Scientist: The target is a YafQ family toxin of a type II toxin-antitoxin system, from Desulfovibrionaceae.

Target sequence: MRFQFTRRFEQSFKKAHKRGKDIGKLEHIMDCIIQGQPLPPRCRDHLLEGNFKGVRECHVEPDWLLLYFQDADRIVFVDTGTHADLFR

Starting nanobody, numbered sequentially: QVQLQESGGGLVQAGGSLRLSCAGSGRLADSIRLAWFRQAPGKEREFVSSIWVITGRTVYRDSVKGRFTIARDNAANAVYLQMNSLKPEDTAVYYCAALSGDFGSDYWGQGTQVTVSS

Structure prediction before any mutation:
Amino acid sequence: MRFQFTRRFEQSFKKAHKRGKDIGKLEHIMDCIIQGQPLPPRCRDHLLEGNFKGVRECHVEPDWLLLYFQDADRIVFVDTGTHADLFR
Amino acid sequence: QVQLQESGGGLVQAGGSLRLSCAGSGRLADSIRLAWFRQAPGKEREFVSSIWVITGRTVYRDSVKGRFTIARDNAANAVYLQMNSLKPEDTAVYYCAALSGDFGSDYWGQGTQVTVSS
Repeated sequence: MRFQFTRRFEQSFKKAHKRGKDIGKLEHIMDCIIQGQPLPPRCRDHLLEGNFKGVRECHVEPDWLLLYFQDADRIVFVDTGTHADLFR
Repeated sequence: QVQLQESGGGLVQAGGSLRLSCAGSGRLADSIRLAWFRQAPGKEREFVSSIWVITGRTVYRDSVKGRFTIARDNAANAVYLQMNSLKPEDTAVYYCAALSGDFGSDYWGQGTQVTVSS
């Protein structure tokens, strides 16, 4: 299983840290995904519908989302941010 | 863009210790996450340990928890794996990896052999 970050994800990750978000929460959820461990139920991990075919969303906090794609060969961390940041 | 070189492998008796080092040609501090993997003959490459660059948060494979310690040294531009209480099942080639935010840009070293005799 390969793990990749997009350039947009890296920018959003560093932005969240600079804004004072508890980046350790995001890192923990990413470690769960990478290791194939169950996510906490409050993260409400699910597939997005419509224009985001194949992308999963989970909640680091109620208005702090992680978007990622997963197939048999790899996991790609796509972006992170508020609903407004991601879905303008 | 980042070239990685592992060192510190060798032959050691069970119960012994080794310290692996990974040096980079580019700044490892620009990565989001640094990791060690290993591959034994006839097996798939497997995760050993990782460290998140910003927080220093670490994760270990269950079979090495309490025996292995990952650490980074920003001034030396390096990441280390201290391996204590080594067992024959730890015998493998150990690889360092630097994970960056560039899509598809995982960087891997050439590997260093660790052989643990019983």

Colleague: All structures and binding effects here are computed estimates, which only experiments could confirm.

Scientist: The first trial puts asparagine in place of the nanobody's Arg33 in CDR1 and histidine in place of Trp52 in CDR2. Arg33 forms a salt bridge with target Asp31, while Trp52 hydrogen-bonds to it and packs against Phe13, Glu27 and Met30. What happens?

Colleague: The variant is a far poorer predicted binder, with no reliable placement on the target. Shrinking both partners of Asp31 may remove too much support.

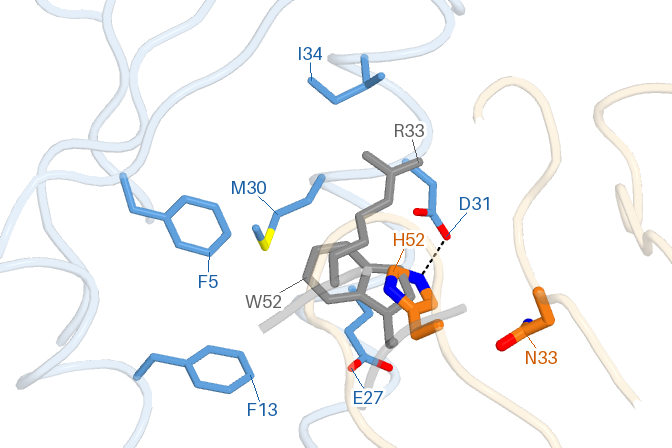
Histidine for Trp52 and asparagine for Arg33 near target Phe13, Met30 and Asp31, with old side chains gray, new ones orange and target residues blue. Dashes in these pictures mark polar contacts in a single prediction; only those that persist from model to model count as bonds in the text.

Scientist: What about phenylalanine in place of Trp52, with threonine in place of Ile32? That CDR1 isoleucine rests on target Phe5, Glu10 and Phe13.

Colleague: This is a much poorer predicted binder, and its position is uncertain. Phenylalanine lacks tryptophan's hydrogen-bond donor, and threonine offers the aromatic rings less hydrophobic surface. Either could matter.

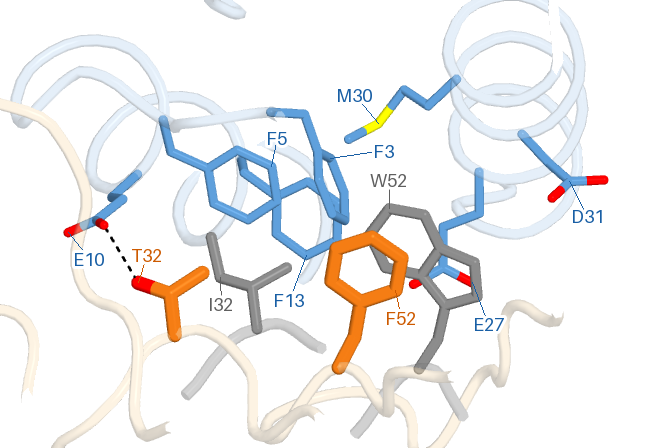
Phenylalanine for Trp52 and threonine for Ile32, with target Phe5, Phe13 and Asp31.

Scientist: Suppose we put methionine in place of Ile32 and glutamate in place of Arg57. This CDR2 arginine packs and hydrogen-bonds with target His28 and pairs with Asp31.

Colleague: That makes a far poorer predicted binder, without a trustworthy pose. Glutamate may be repelled by target Glu27 and Asp31, though methionine's share is unknown.

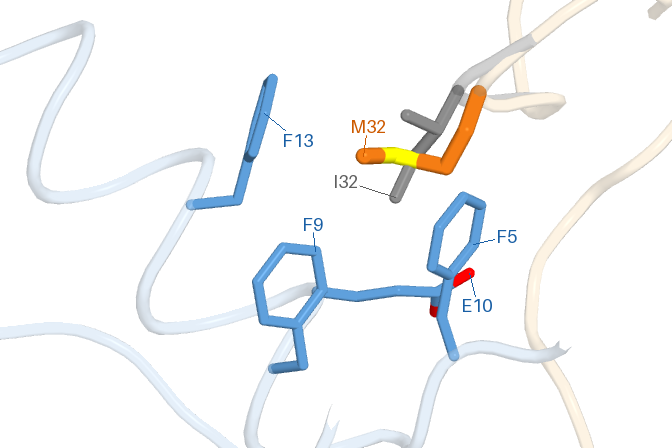
Methionine for Ile32, with target Phe5, Phe9, Glu10 and Phe13.

Scientist: And leucine in place of Ile32, Arg33 and Ile54 together? The last, in CDR2, lies against target Phe13 and His17.

Colleague: It is a better predicted binder and becomes the working design. Leu32 adds target Phe9 to its contacts, Leu33 trades the salt bridge for packing on Phe5, and Leu54 keeps the same partners. Fuller coverage of the aromatic patch probably helps, but no single leucine can be credited.

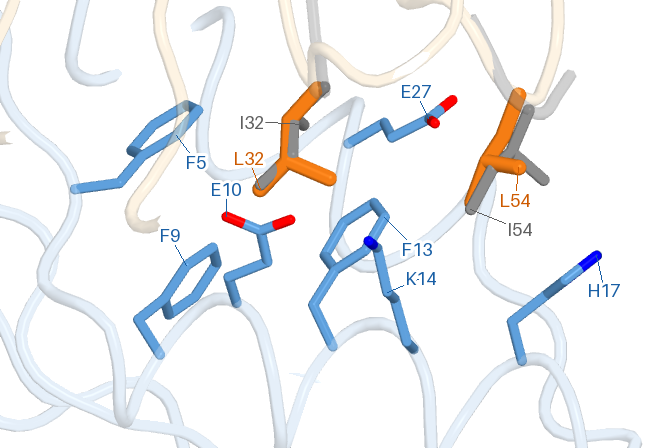
Leucine for Ile32 and Ile54, with target Phe5, Phe9, Phe13 and His17.

Scientist: Next come tyrosine in place of Trp52 and lysine in place of Arg57. Trp52 now also reaches target Phe5, and Arg57 touches Glu27, His28 and Asp31.

Colleague: The result is a comparable predicted binder, so neither is kept. Tyr52 loses both target phenylalanines but hydrogen-bonds to Asp31 and the Glu27 backbone. Lys57 gives up His28 and keeps the salt bridge. Preserving a ring with a donor, plus the positive charge, may be enough.

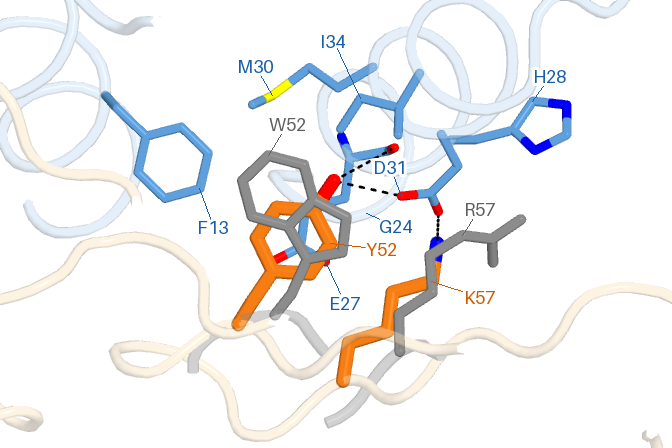
Tyrosine for Trp52 and lysine for Arg57, with target Glu27, His28 and Asp31.

Scientist: How about alanine in place of Leu33 and threonine in place of Leu99 in CDR3? Both leucines contact target Phe5, and Leu99 also meets Phe3.

Colleague: It is an equally good predicted binder, and the working design stays. Ala33 touches both rings, Thr99 keeps Phe5, and framework Phe37 gains target Met1 and Arg2. Contacts seem to redistribute around the smaller side chains.

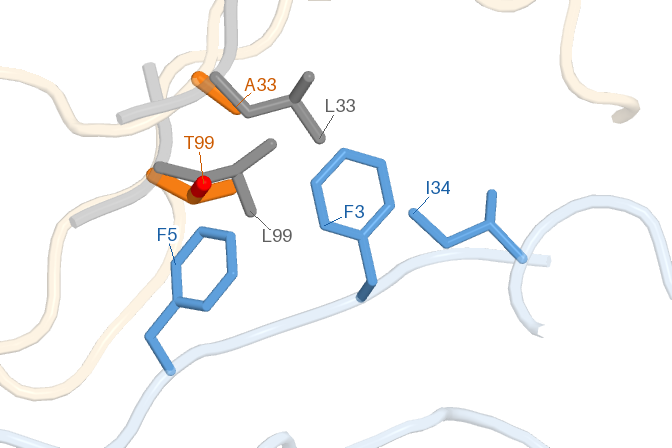
Threonine for Leu99 and alanine for Leu33, with target Phe3, Phe5 and Ile34.

Scientist: Consider lysine in place of Leu54, threonine in place of Ser100 and asparagine in place of Asp102. Leu54 covers target Phe13 and His17. In CDR3, Ser100 grazes Phe5 and Glu10, and Asp102 has no lasting contact.

Colleague: We get a far poorer predicted binder with no dependable pose. A charge against target Phe13 is a plausible cause, but the mutations aren't separated.

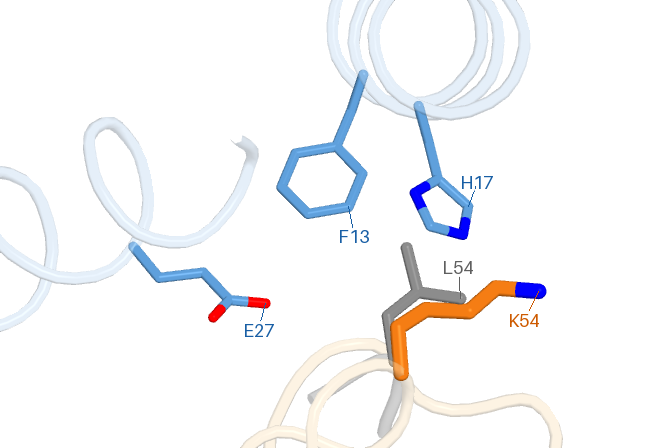
Lysine for Leu54, with target Phe13, His17 and Glu27.

Scientist: What of leucine in place of Arg57, the partner of target Asp31, and proline in place of Gly101, whose CDR3 backbone hydrogen-bonds to target Glu10?

Colleague: That is a poorer predicted binder. Leu57 still packs on Glu27 and His28 but makes no polar bonds. Pro101, lacking a backbone NH, loses the Glu10 bond. Both losses may count.

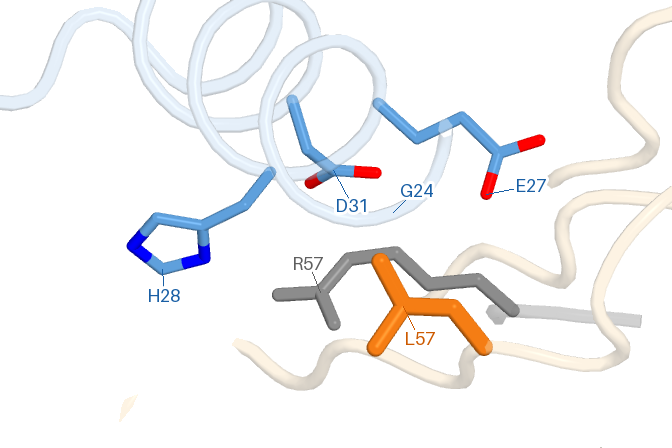
Leucine for Arg57, with target Glu27, His28 and Asp31.

Scientist: Then take tyrosine in place of Leu99, on target Phe3 and Phe5, and asparagine in place of Asp106, a CDR3 residue salt-bridged to target Arg2.

Colleague: This pair gives a better predicted binder and is carried forward. Tyr99 packs on both rings, while Asn106 only brushes Phe3. Nanobody Leu33 gains Phe3, and Gly101 bonds to the target's Arg7 backbone. Improved packing and loop seating may outweigh the lost salt bridges at nanobody positions 106 and 57.

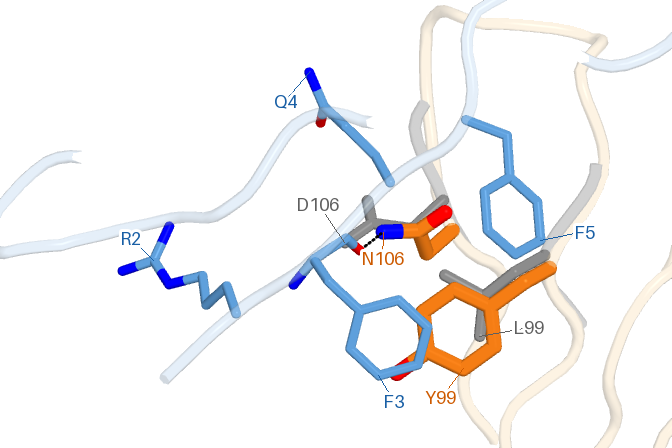
Tyrosine for Leu99 and asparagine for Asp106, with target Arg2, Phe3 and Phe5.

Scientist: Now isoleucine in place of Leu54, asparagine in place of Tyr99 and arginine in place of Ser100? The first two cover target aromatic rings, while the serine hardly touches Phe5 and Glu10.

Colleague: It is a poorer predicted binder. Ile54 keeps its partners, Asn99 retains both phenylalanines and bonds to the Phe3 backbone, and Arg100 pairs with Glu10. The contacts don't explain the decline, though losing tyrosine's broad surface might.

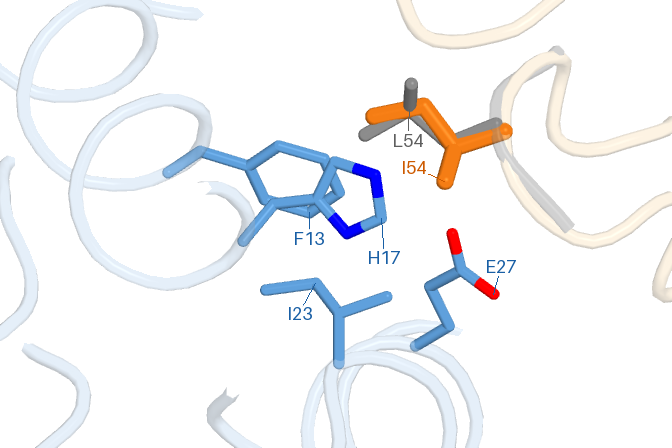
Isoleucine for Leu54, with target Phe13, His17 and Ile23.

Scientist: What if we use glycine in place of Leu54, beside target Phe13 and His17, and threonine in place of Tyr99, beside Phe3 and Phe5?

Colleague: The outcome is a much poorer predicted binder. Thr99 still reaches both rings, but Gly54 holds no steady contact. Uncovering Phe13 and His17 probably hurts, perhaps compounded by the smaller side chain at 99.

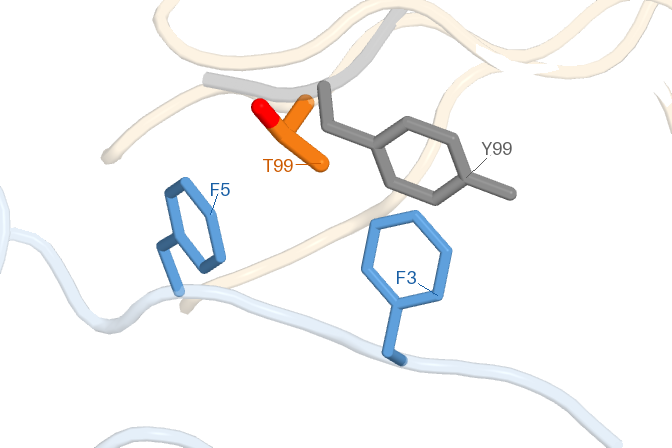
Threonine for Tyr99, with target Phe3 and Phe5.

Scientist: Another trial has glutamate in place of Asp30, isoleucine in place of Leu32 and phenylalanine in place of Gly101. Asp30 in CDR1 skims target Glu10, Leu32 sits among Phe5, Phe9, Glu10 and Phe13, and Gly101 bonds to Arg7 and Glu10.

Colleague: Together they make a poorer predicted binder. Glu30 has no stable contact, and Ile32 loses Phe9. Phe101 packs on Thr6 and Arg7 and keeps the Glu10 bond, but loses the backbone bond to Arg7. Glycine may let this loop approach more closely.

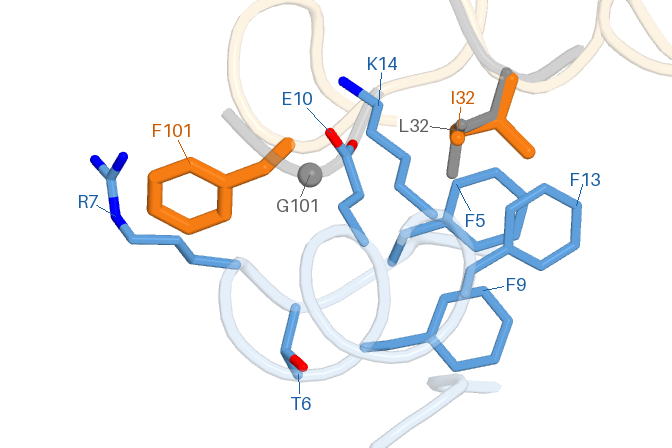
Isoleucine for Leu32 and phenylalanine for Gly101, with target Thr6, Arg7, Phe9 and Glu10.

Scientist: And isoleucine in place of Leu32, this time with serine in place of Asp102 and isoleucine in place of Phe103? Asp102 lightly touches target Arg7 and Glu10, and Phe103 in CDR3 leans on Gln4.

Colleague: It is a similar predicted binder and isn't adopted. Ile32 again loses Phe9, Ser102 stays peripheral, and Ile103 leaves Gln4. That suggests the previous decline owes more to nanobody positions 30 or 101.

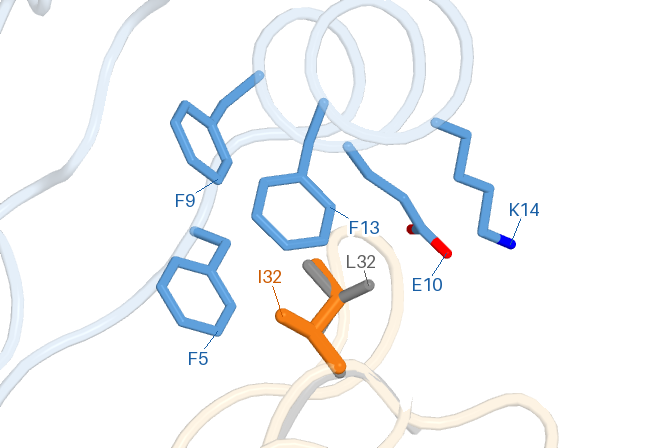
Isoleucine for Leu32, with target Phe5, Phe9 and Phe13.

Scientist: How do glutamate in place of Leu32, alanine in place of Ser50 and glutamate in place of Thr55 fare? Leu32 occupies the aromatic patch. In CDR2, Ser50 grazes target Asp31, and Thr55 packs and hydrogen-bonds with Glu27.

Colleague: They yield a far poorer predicted binder that can't be placed with confidence. Both glutamates would probably face target acids, Glu10 and Glu27, and one would bury a charge among phenylalanines.

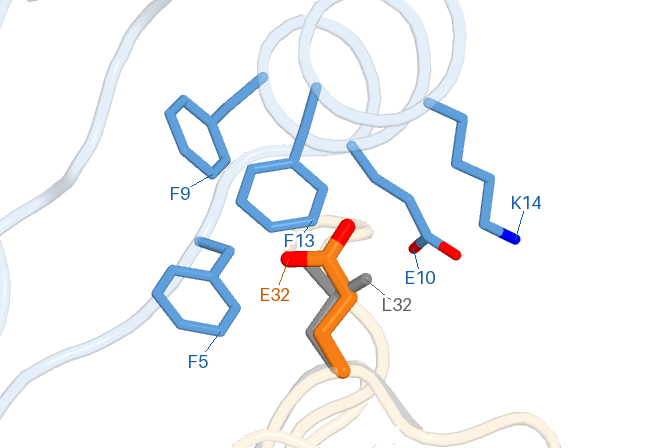
Glutamate for Leu32, overlaid on the working design's pose, with target Phe5, Phe9, Glu10 and Phe13.

Scientist: What about isoleucine in place of Leu54, lysine in place of Arg57 and methionine in place of Phe103? Leu54 contacts target Phe13 and His17, and Phe103 contacts Gln4. Arg57 now lies along Glu27 and His28 and bonds to the Gly24 backbone.

Colleague: This is neither a better nor a poorer predicted binder, so nothing is kept. Ile54 holds the same partners, Lys57 packs on His28 and pairs with Asp31, and Met103 loses Gln4. Conservative swaps at 54 and 57 appear tolerated.

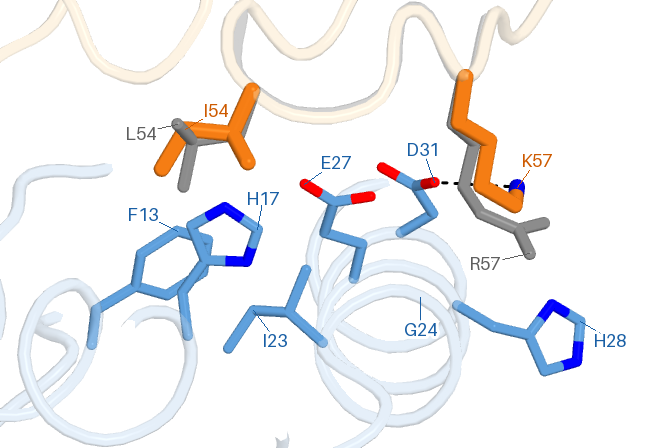
Isoleucine for Leu54 and lysine for Arg57, with target Phe13, His17, His28 and Asp31.

Scientist: And threonine in place of Ser100, which skims target Phe5 and Glu10, with arginine in place of Phe103, the residue on Gln4?

Colleague: That is a better predicted binder, and it becomes the working design. Thr100 only brushes Phe5 and Arg103 has no steady partner, so their contacts don't account for the gain.

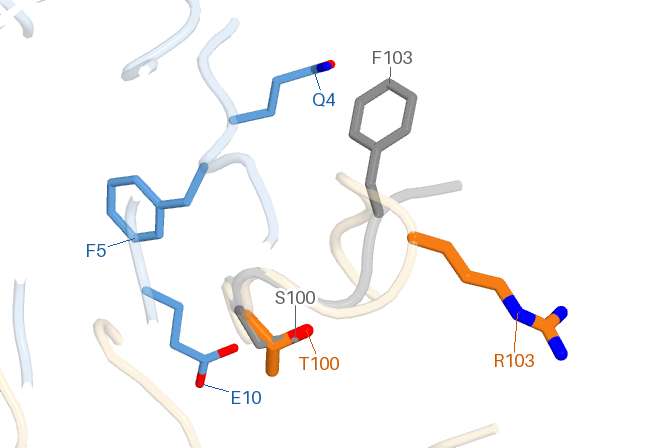
Arginine for Phe103 and threonine for Ser100, with target Gln4, Phe5 and Glu10.

Scientist: Which design is best overall?

Colleague: This one, a far better predicted binder than the start, with a confidently modelled interface. It carries the mutations to Leu32, Leu33, Leu54, Tyr99, Thr100, Arg103 and Asn106.

Final sequence: QVQLQESGGGLVQAGGSLRLSCAGSGRLADSLLLAWFRQAPGKEREFVSSIWVLTGRTVYRDSVKGRFTIARDNAANAVYLQMNSLKPEDTAVYYCAAYTGDRGSNYWGQGTQVTVSS

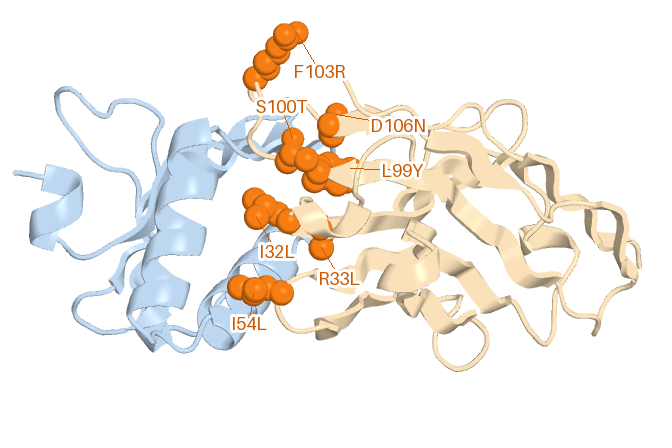
The final complex, with the target pale blue, the nanobody pale orange and side chains that differ from the start as orange spheres.

Scientist: So what does this target want from a binder?

Colleague: The predictions favor hydrophobic cover for target Phe3, Phe5, Phe9, Phe13 and His17. On the nanobody, that means leucine or isoleucine at 32 and 54, with Leu33 and Tyr99 over Phe3 and Phe5.

Facing target Glu27 and Asp31, they favor tryptophan or tyrosine at 52, hydrogen-bonding threonine at 55, and arginine or lysine at 57. Glycine at 101 suits the backbone bonds to target Arg7 and Glu10, while 103 accepts varied side chains.

With the caveat that the mutations come in groups, they argue against acids at 32, 55 or 57, lysine or glycine at 54, and proline or a bulky ring at 101.